Interviewer: The target is bacterial coenzyme PQQ synthesis protein D (PqqD): MPTSNQEVLSIVFRILEGLEYEVSPEGIVTILEKQEHKVQKFFRRLRFNIPKYKRISLDEYGSYIFLQIDGMKTVKDIGEKLEAKYGDKAQPLYERLLLFLNHIEVNCHYIEKINF

The starting nanobody, numbered sequentially along its chain, is: QVQLVESGGGLVQAGGSLRLSCAASGRTSSIYMMGWFRQAPGKEREFVAAISWSSGRTYYADSVKGRFTISRDNAKNTVYLQMNSLKPEDTAVYYCAANDGFFGIVQDERFYDYWGQGTQVTVSS

Structure prediction before any mutation:
Amino acid sequence: MPTSNQEVLSIVFRILEGLEYEVSPEGIVTILEKQEHKVQKFFRRLRFNIPKYKRISLDEYGSYIFLQIDGMKTVKDIGEKLEAKYGDKAQPLYERLLLFLNHIEVNCHYIEKINF
Amino acid sequence: QVQLVESGGGLVQAGGSLRLSCAASGRTSSIYMMGWFRQAPGKEREFVAAISWSSGRTYYADSVKGRFTISRDNAKNTVYLQMNSLKPEDTAVYYCAANDGFFGIVQDERFYDYWGQGTQVTVSS
């Protein structure tokens, strides 16, 4: 578990295996969350037309960050790319980046840390 | 601090139109995203539409695409929701929401830091 700024910046994430998503021509990521709870699957069979997916759009910055997650780039590497692309518009850069990454890891379960 | 005030709600017949406005005041220079959510009685609040303040990029729930248009007037710090071809199922309290620089998920209520009081839209058949 990271406990310092240096340790946090060295973290590498990967996108969870099996996560489905689309990328628009403009680079906007939409996550396709399956509605696979046992109750939902049961009612889907009975009702025939219950949607299988919930569509979740990331904003422009979140989409760019998500697309940089490749199992090789550290948080620091992603931050440098974000700064190069957006400059001052991304500030305060690492605070926002870390909050976003923590949210999509811990609350959404879209990504996970890679332990080396 | 950002304050959001909605206006333009009311009663309209099915097939009709309404335009909602949301005026932002206070520290508006920090706003990244503004949008609309709605809540019908007995239902969870749901995403309707959002617009990026800097890029102008728009986002819509599938249920409103082609019928609703979100727009902004940066000089007035105001966003608009033009609602056309209204249906009874569009009946809800509509809330304006704003995010002040947090990267995130457009449809997620937790993405938005500031909320208006809501304006009622009622669509009669």

Designer: All structures and binding effects here are predictions from modelled interfaces, not measurements.

Interviewer: Does Gln107Gly, in the binder's CDR3, leave binding intact?

Designer: Yes, and it is predicted to improve it. Glutamine lay against target Ile56 and Ser57, hydrogen-bonding to the latter's backbone. Glycine pairs backbone to backbone with Ser57, and new contacts appear with target Ile104 and Asn107, perhaps because the loop settles differently. This becomes the template, the design that later mutations build on.

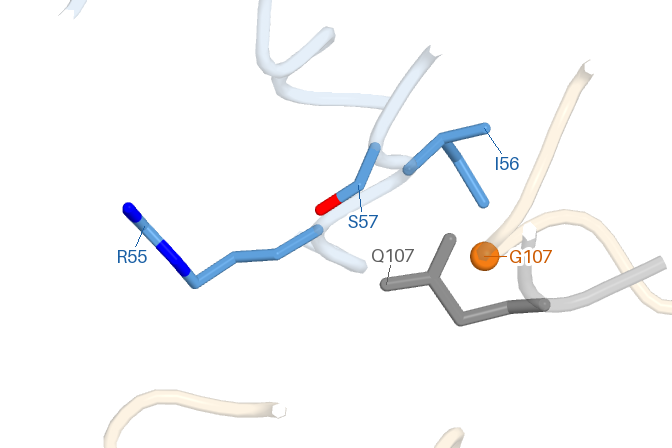
Gln107Gly beside target Arg55, Ile56 and Ser57, with the old side chain gray, the new orange and target residues blue. These views use one predicted model apiece and draw its polar contacts as dashes; a bond that most other predictions lack is treated as absent in the text.

Interviewer: Rank Gly104Tyr against the template: which binds more strongly?

Designer: The template, in the prediction. Glycine's backbone holds target Asp59 through two hydrogen bonds. Tyrosine reaches target Tyr61, Ile65 and Phe100 but keeps only one bond, and the contacts with target Ile104 and Asn107 disappear. The ring may displace the loop.

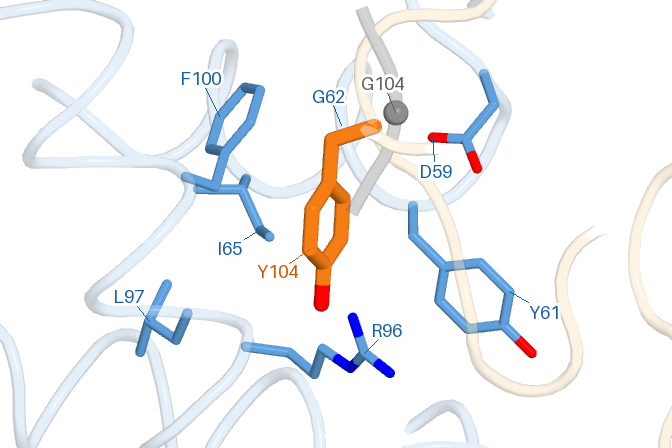
Gly104Tyr with target Asp59, Tyr61, Ile65 and Phe100.

Interviewer: Is Tyr32Asp with Gly107Asp likely to gain or lose affinity?

Designer: It is expected to lose. In CDR1, Tyr32's hydrogen bond to target Asp59 gives way to a negative charge near target Glu60. Asp107 still bonds to target Ser57. Repulsion is plausible, though the mutations aren't separated.

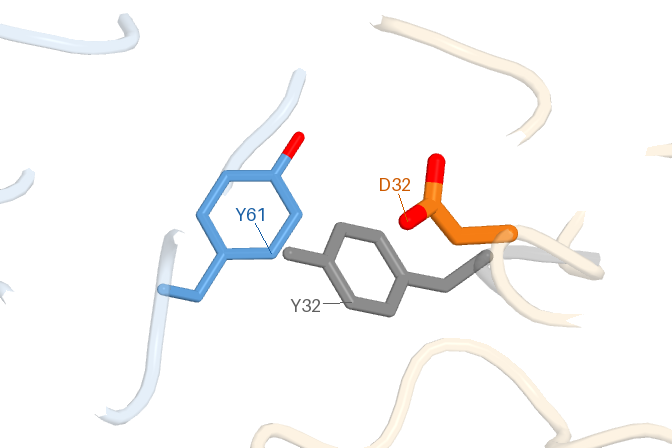
Tyr32Asp near target Tyr61, with the old binder overlaid on the new pose.

Interviewer: Would switching to Gly104Asp plus Phe111Gly improve our hit?

Designer: No, it's a predicted setback. Asp104 forms a salt bridge with target Arg96 but sits near the like-charged target Asp59. Position 111 loses a faint touch on target His103. Perhaps more importantly, binder Phe103 pulls away from target Tyr61, Ile65 and Leu82.

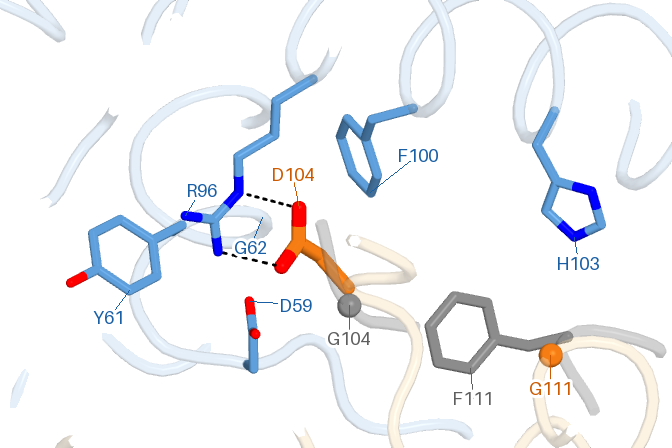
Gly104Asp and Phe111Gly with target Asp59, Arg96 and His103.

Interviewer: Does binding survive Tyr59Phe, Gly104Pro and Gly107Ser together?

Designer: No, predicted binding is severely impaired, and the model finds no reliable placement. The original residues made hydrogen bonds to target Glu60, Asp59 and Ser57, respectively. Proline lacks a backbone NH and restricts the loop, making it a suspect among the three.

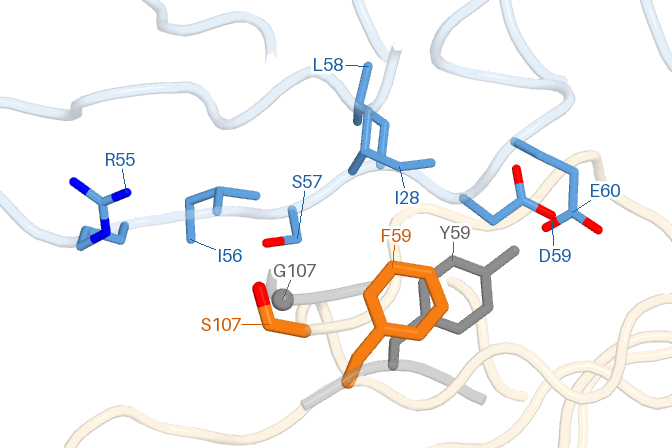
Tyr59Phe and Gly107Ser near target Ser57, Asp59 and Glu60.

Interviewer: Which ranks higher, the template or Met33Glu with Ser55Thr and Gly107Asn?

Designer: The template is computed to bind more strongly. Binder Met33 only brushed target Asp59, whereas glutamate presses a like charge against it, a probable cost. Thr55 grazes target Glu60. Asn107 bonds to the backbone of target Arg55 and Ser57, but contacts with target Ile104 and Asn107 go.

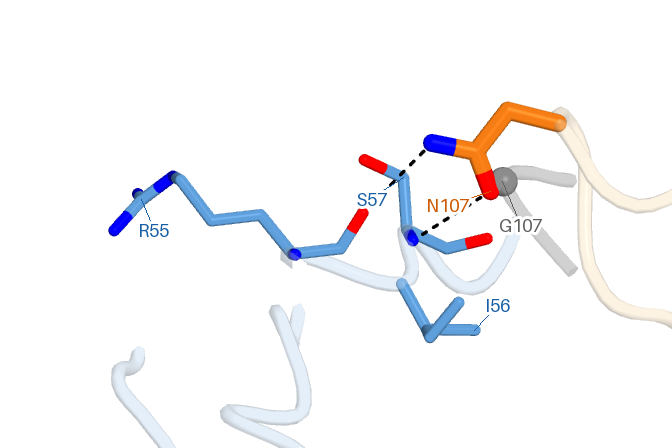
Gly107Asn beside target Arg55, Ile56 and Ser57.

Interviewer: How should affinity respond to Tyr59Phe, Gly107Ala and Phe111Trp?

Designer: It is predicted to fall. Without its hydroxyl, binder residue 59 drops its bond to target Glu60 and rests on target Ser57. Ala107 loses glycine's backbone pairing, and Trp111 finds no lasting partner. The missing hydrogen bonds may explain the decline.

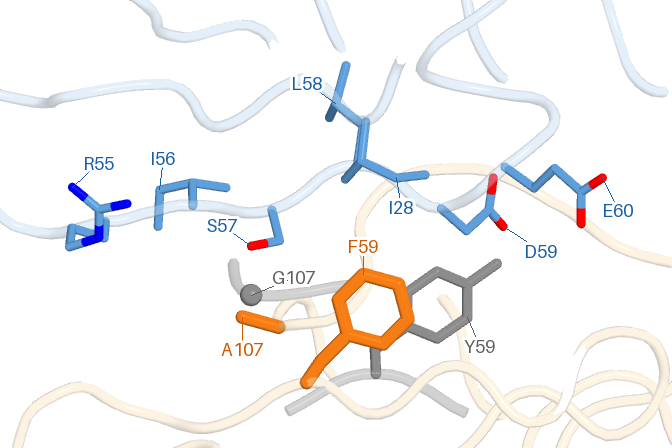
Tyr59Phe and Gly107Ala near target Ile28, Ser57 and Glu60.

Interviewer: Would Ser55Thr, Arg57Ile and Gly107Gln make a better hit?

Designer: Yes, a predicted improvement. In CDR2, Thr55 bonds to target Glu60, where serine had no steady contact. Arg57 only skimmed that glutamate, while isoleucine fits against it and target Glu26 and Ile28. The restored Gln107 bonds to both backbone and side chain of target Ser57. No single mutation can take the credit, and all three enter the template.

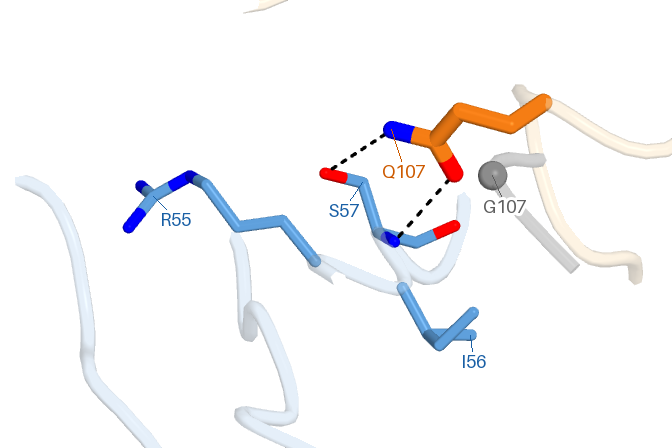
Gly107Gln beside target Arg55, Ile56 and Ser57.

Interviewer: Does Tyr59Ser leave binding intact?

Designer: No, it greatly weakens modelled binding. The binder's tyrosine now covers target Ile28 and Ser57, while serine scarcely reaches Ser57. A hydroxyl alone apparently cannot replace the ring's surface.

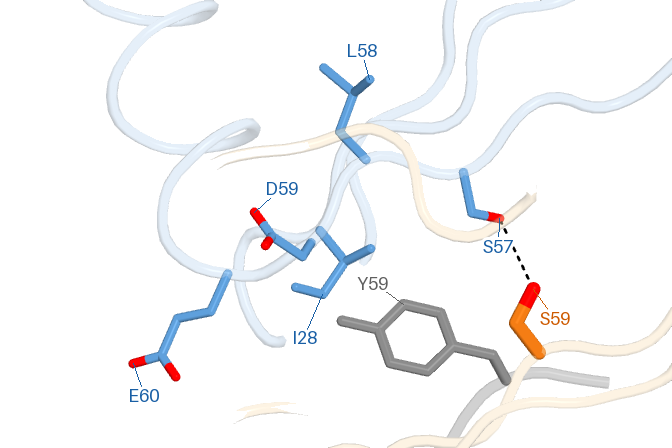
Tyr59Ser near target Ile28 and Ser57.

Interviewer: How does Tyr32His with Phe103Glu and Gly104Leu rank against the template?

Designer: The template is predicted to be stronger. His32 keeps a bond to target Asp59 but loses those to Glu60. Glu103 gains a salt bridge with target Arg96 yet gives up phenylalanine's contacts with Leu82 and Leu97, and burying charge in that greasy patch is probably costly. Leu104 retains both backbone bonds.

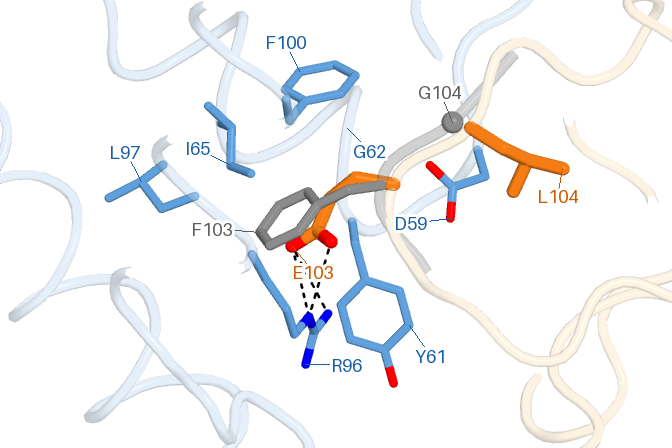
Phe103Glu and Gly104Leu with target Asp59, Arg96 and Leu97.

Interviewer: Is Gly104Asp alone likely to gain or lose affinity?

Designer: It is expected to lose a great deal. Both backbone bonds to target Asp59 persist, but the new carboxylate lies near that acid, this time without a salt bridge. Repulsion likely adds to the cost of replacing glycine.

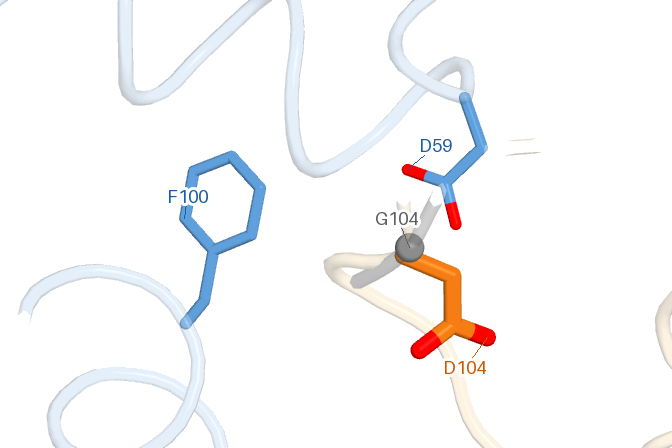
Gly104Asp near target Asp59 and Phe100.

Interviewer: Would adopting Tyr59Leu, Phe102Tyr and Phe103Glu improve the hit?

Designer: No, it's a major predicted setback, with no dependable pose to inspect. Binder Tyr59 covered target Ile28, Phe102 lay against target Tyr61 and Ala90, and Phe103 occupied the hydrophobic patch. Removing the rings at 59 and 103 may be too much.

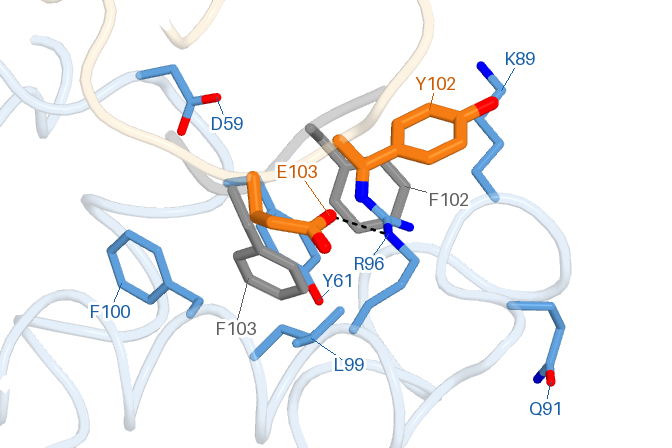
Phe102Tyr and Phe103Glu near target Tyr61, Arg96 and Phe100.

Interviewer: Do Ser52Tyr, Asp100Asn and Gly104Pro preserve binding?

Designer: No, predicted binding drops sharply, and the pose is uncertain. Binder Ser52 had bonded to target Glu60, and Asp100 lightly touched target Arg96. Proline may again disrupt the backbone pairing with target Asp59, though it isn't tested alone.

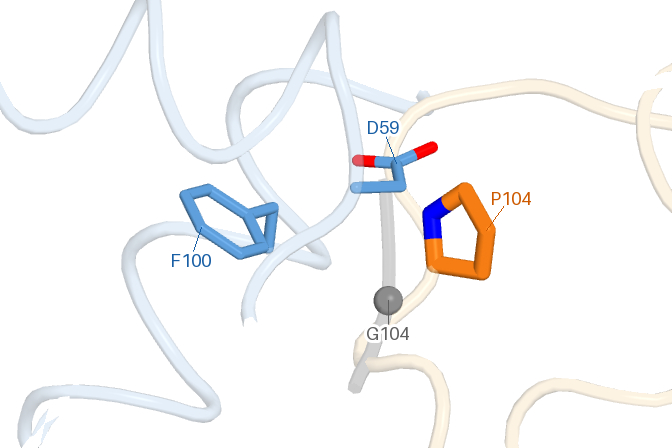
Gly104Pro near target Asp59 and Phe100.

Interviewer: Which binds more strongly, Gly104Phe or the template?

Designer: The template, by a wide predicted margin. Phenylalanine leans on target Asp59 but keeps only one of glycine's two bonds, and binder Tyr32 loses its bond to the backbone of target Glu60. Even an uncharged side chain seems unwelcome here.

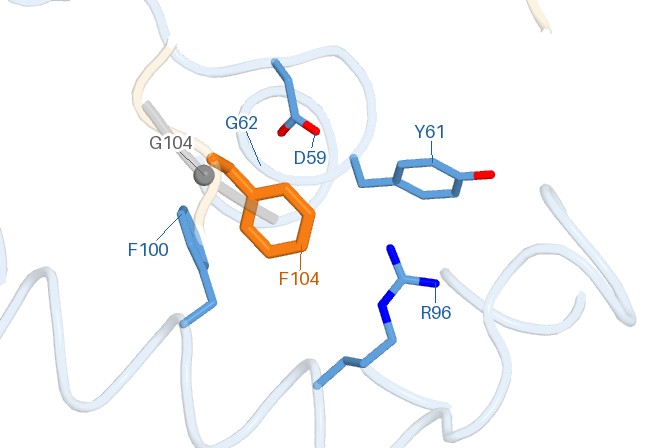
Gly104Phe with target Asp59, Tyr61 and Phe100.

Interviewer: Is Phe102Ser likely to raise or lower affinity?

Designer: It is predicted to raise it, so serine joins the template. Phenylalanine touched target Tyr61, Lys89, Ala90 and Arg96, while serine merely grazes Asp59 and Arg96. The contacts don't explain this gain.

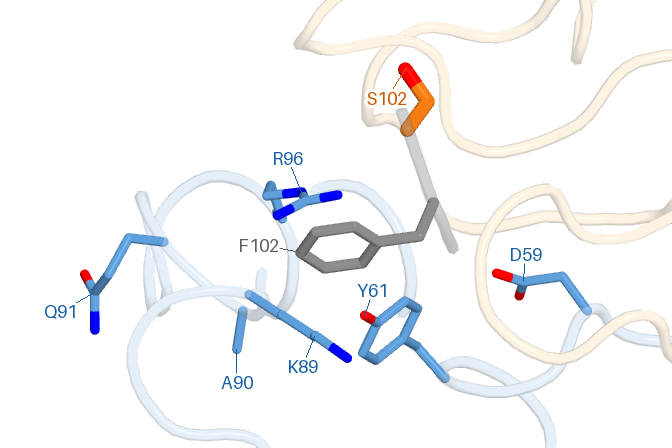
Phe102Ser near target Tyr61, Lys89, Ala90 and Arg96.

Interviewer: Would Ser102Arg with Gln107His be an upgrade?

Designer: No, a computed setback. Arg102 makes only slight contact with target Arg96, a fellow positive residue. His107 still lies on target Ile56 and Ser57 but lacks both of glutamine's hydrogen bonds. Either change could be responsible.

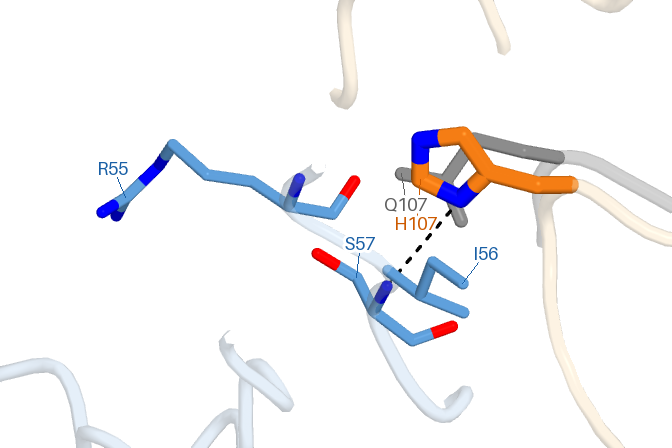
Gln107His beside target Ile56 and Ser57.

Interviewer: Does binding hold with Phe103Tyr and Asp108Glu?

Designer: Yes, and the prediction improves. Tyr103 keeps target Tyr61, Ile65, Arg96 and Phe100, though not Leu82 or Leu97. Asp108 hardly reached target His103, whereas the longer glutamate hydrogen-bonds to it, as binder Arg110 now does too. Those bonds may drive the gain, but the mutations come as a pair, and both enter the template.

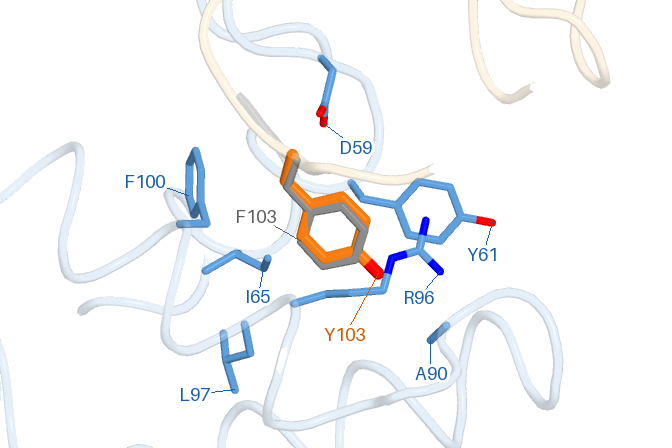
Phe103Tyr among target Tyr61, Ile65, Arg96 and Phe100.

Interviewer: Where does Ile57Leu with Ile105Tyr rank against the template?

Designer: Far below it in predicted binding, with no trustworthy pose. Binder Ile57 fitted against target Glu26, Ile28 and Glu60, and Ile105 against target Ile56. Tyrosine may be too bulky there, but leucine's different branching could also matter.

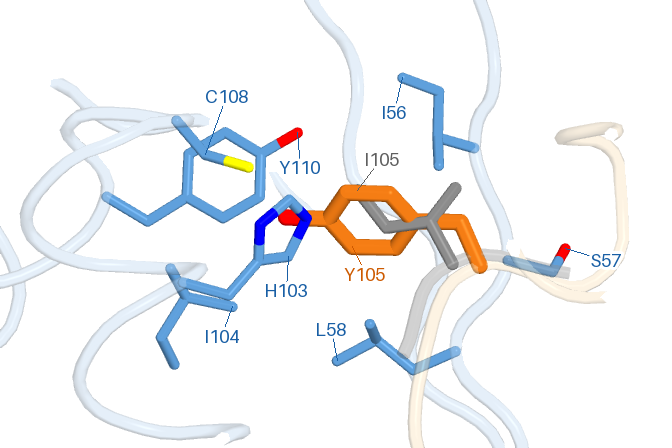
Ile105Tyr near target Ile56, Leu58 and His103.

Interviewer: Which design comes out best overall?

Designer: The one carrying Ser55Thr, Arg57Ile, Phe102Ser, Phe103Tyr and Asp108Glu, with Gln107 back in place. It is predicted to bind far better than the start, with a confidently modelled interface.

Its sequence is: QVQLVESGGGLVQAGGSLRLSCAASGRTSSIYMMGWFRQAPGKEREFVAAISWSTGITYYADSVKGRFTISRDNAKNTVYLQMNSLKPEDTAVYYCAANDGSYGIVQEERFYDYWGQGTQVTVSS

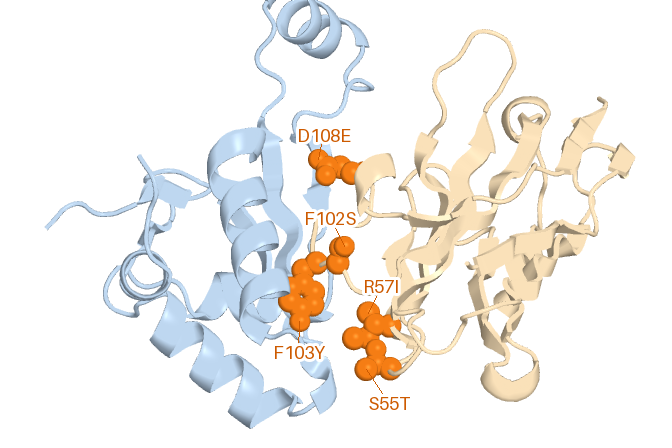
The final complex, with the target pale blue, the binder pale orange and side chains that differ from the start as orange spheres.

Interviewer: What does this target want from a binder?

Designer: The predictions favor a CDR3 that pairs backbones with the target, Gly104 with Asp59 and Val106 with Ser57. Every variant replacing that glycine fares worse. Beside it, they favor an aromatic ring at binder position 103 against target Tyr61, Ile65 and Phe100, and isoleucine at 105 against target Ile56. Small serine beats phenylalanine at 102. Position 107 does well with glycine or glutamine, depending on context, each bonding to target Ser57. Binder Glu108 and Arg110 supply hydrogen bonds to target His103.

In the other loops, they favor Tyr59 and Ile57 covering target Ile28, with Tyr32 and Thr55 as polar partners for the target's Asp59 and Glu60 region. They argue against acids near that acidic pair, shrinking binder Tyr59 to serine, and trading hydrophobic packing for a salt bridge to target Arg96.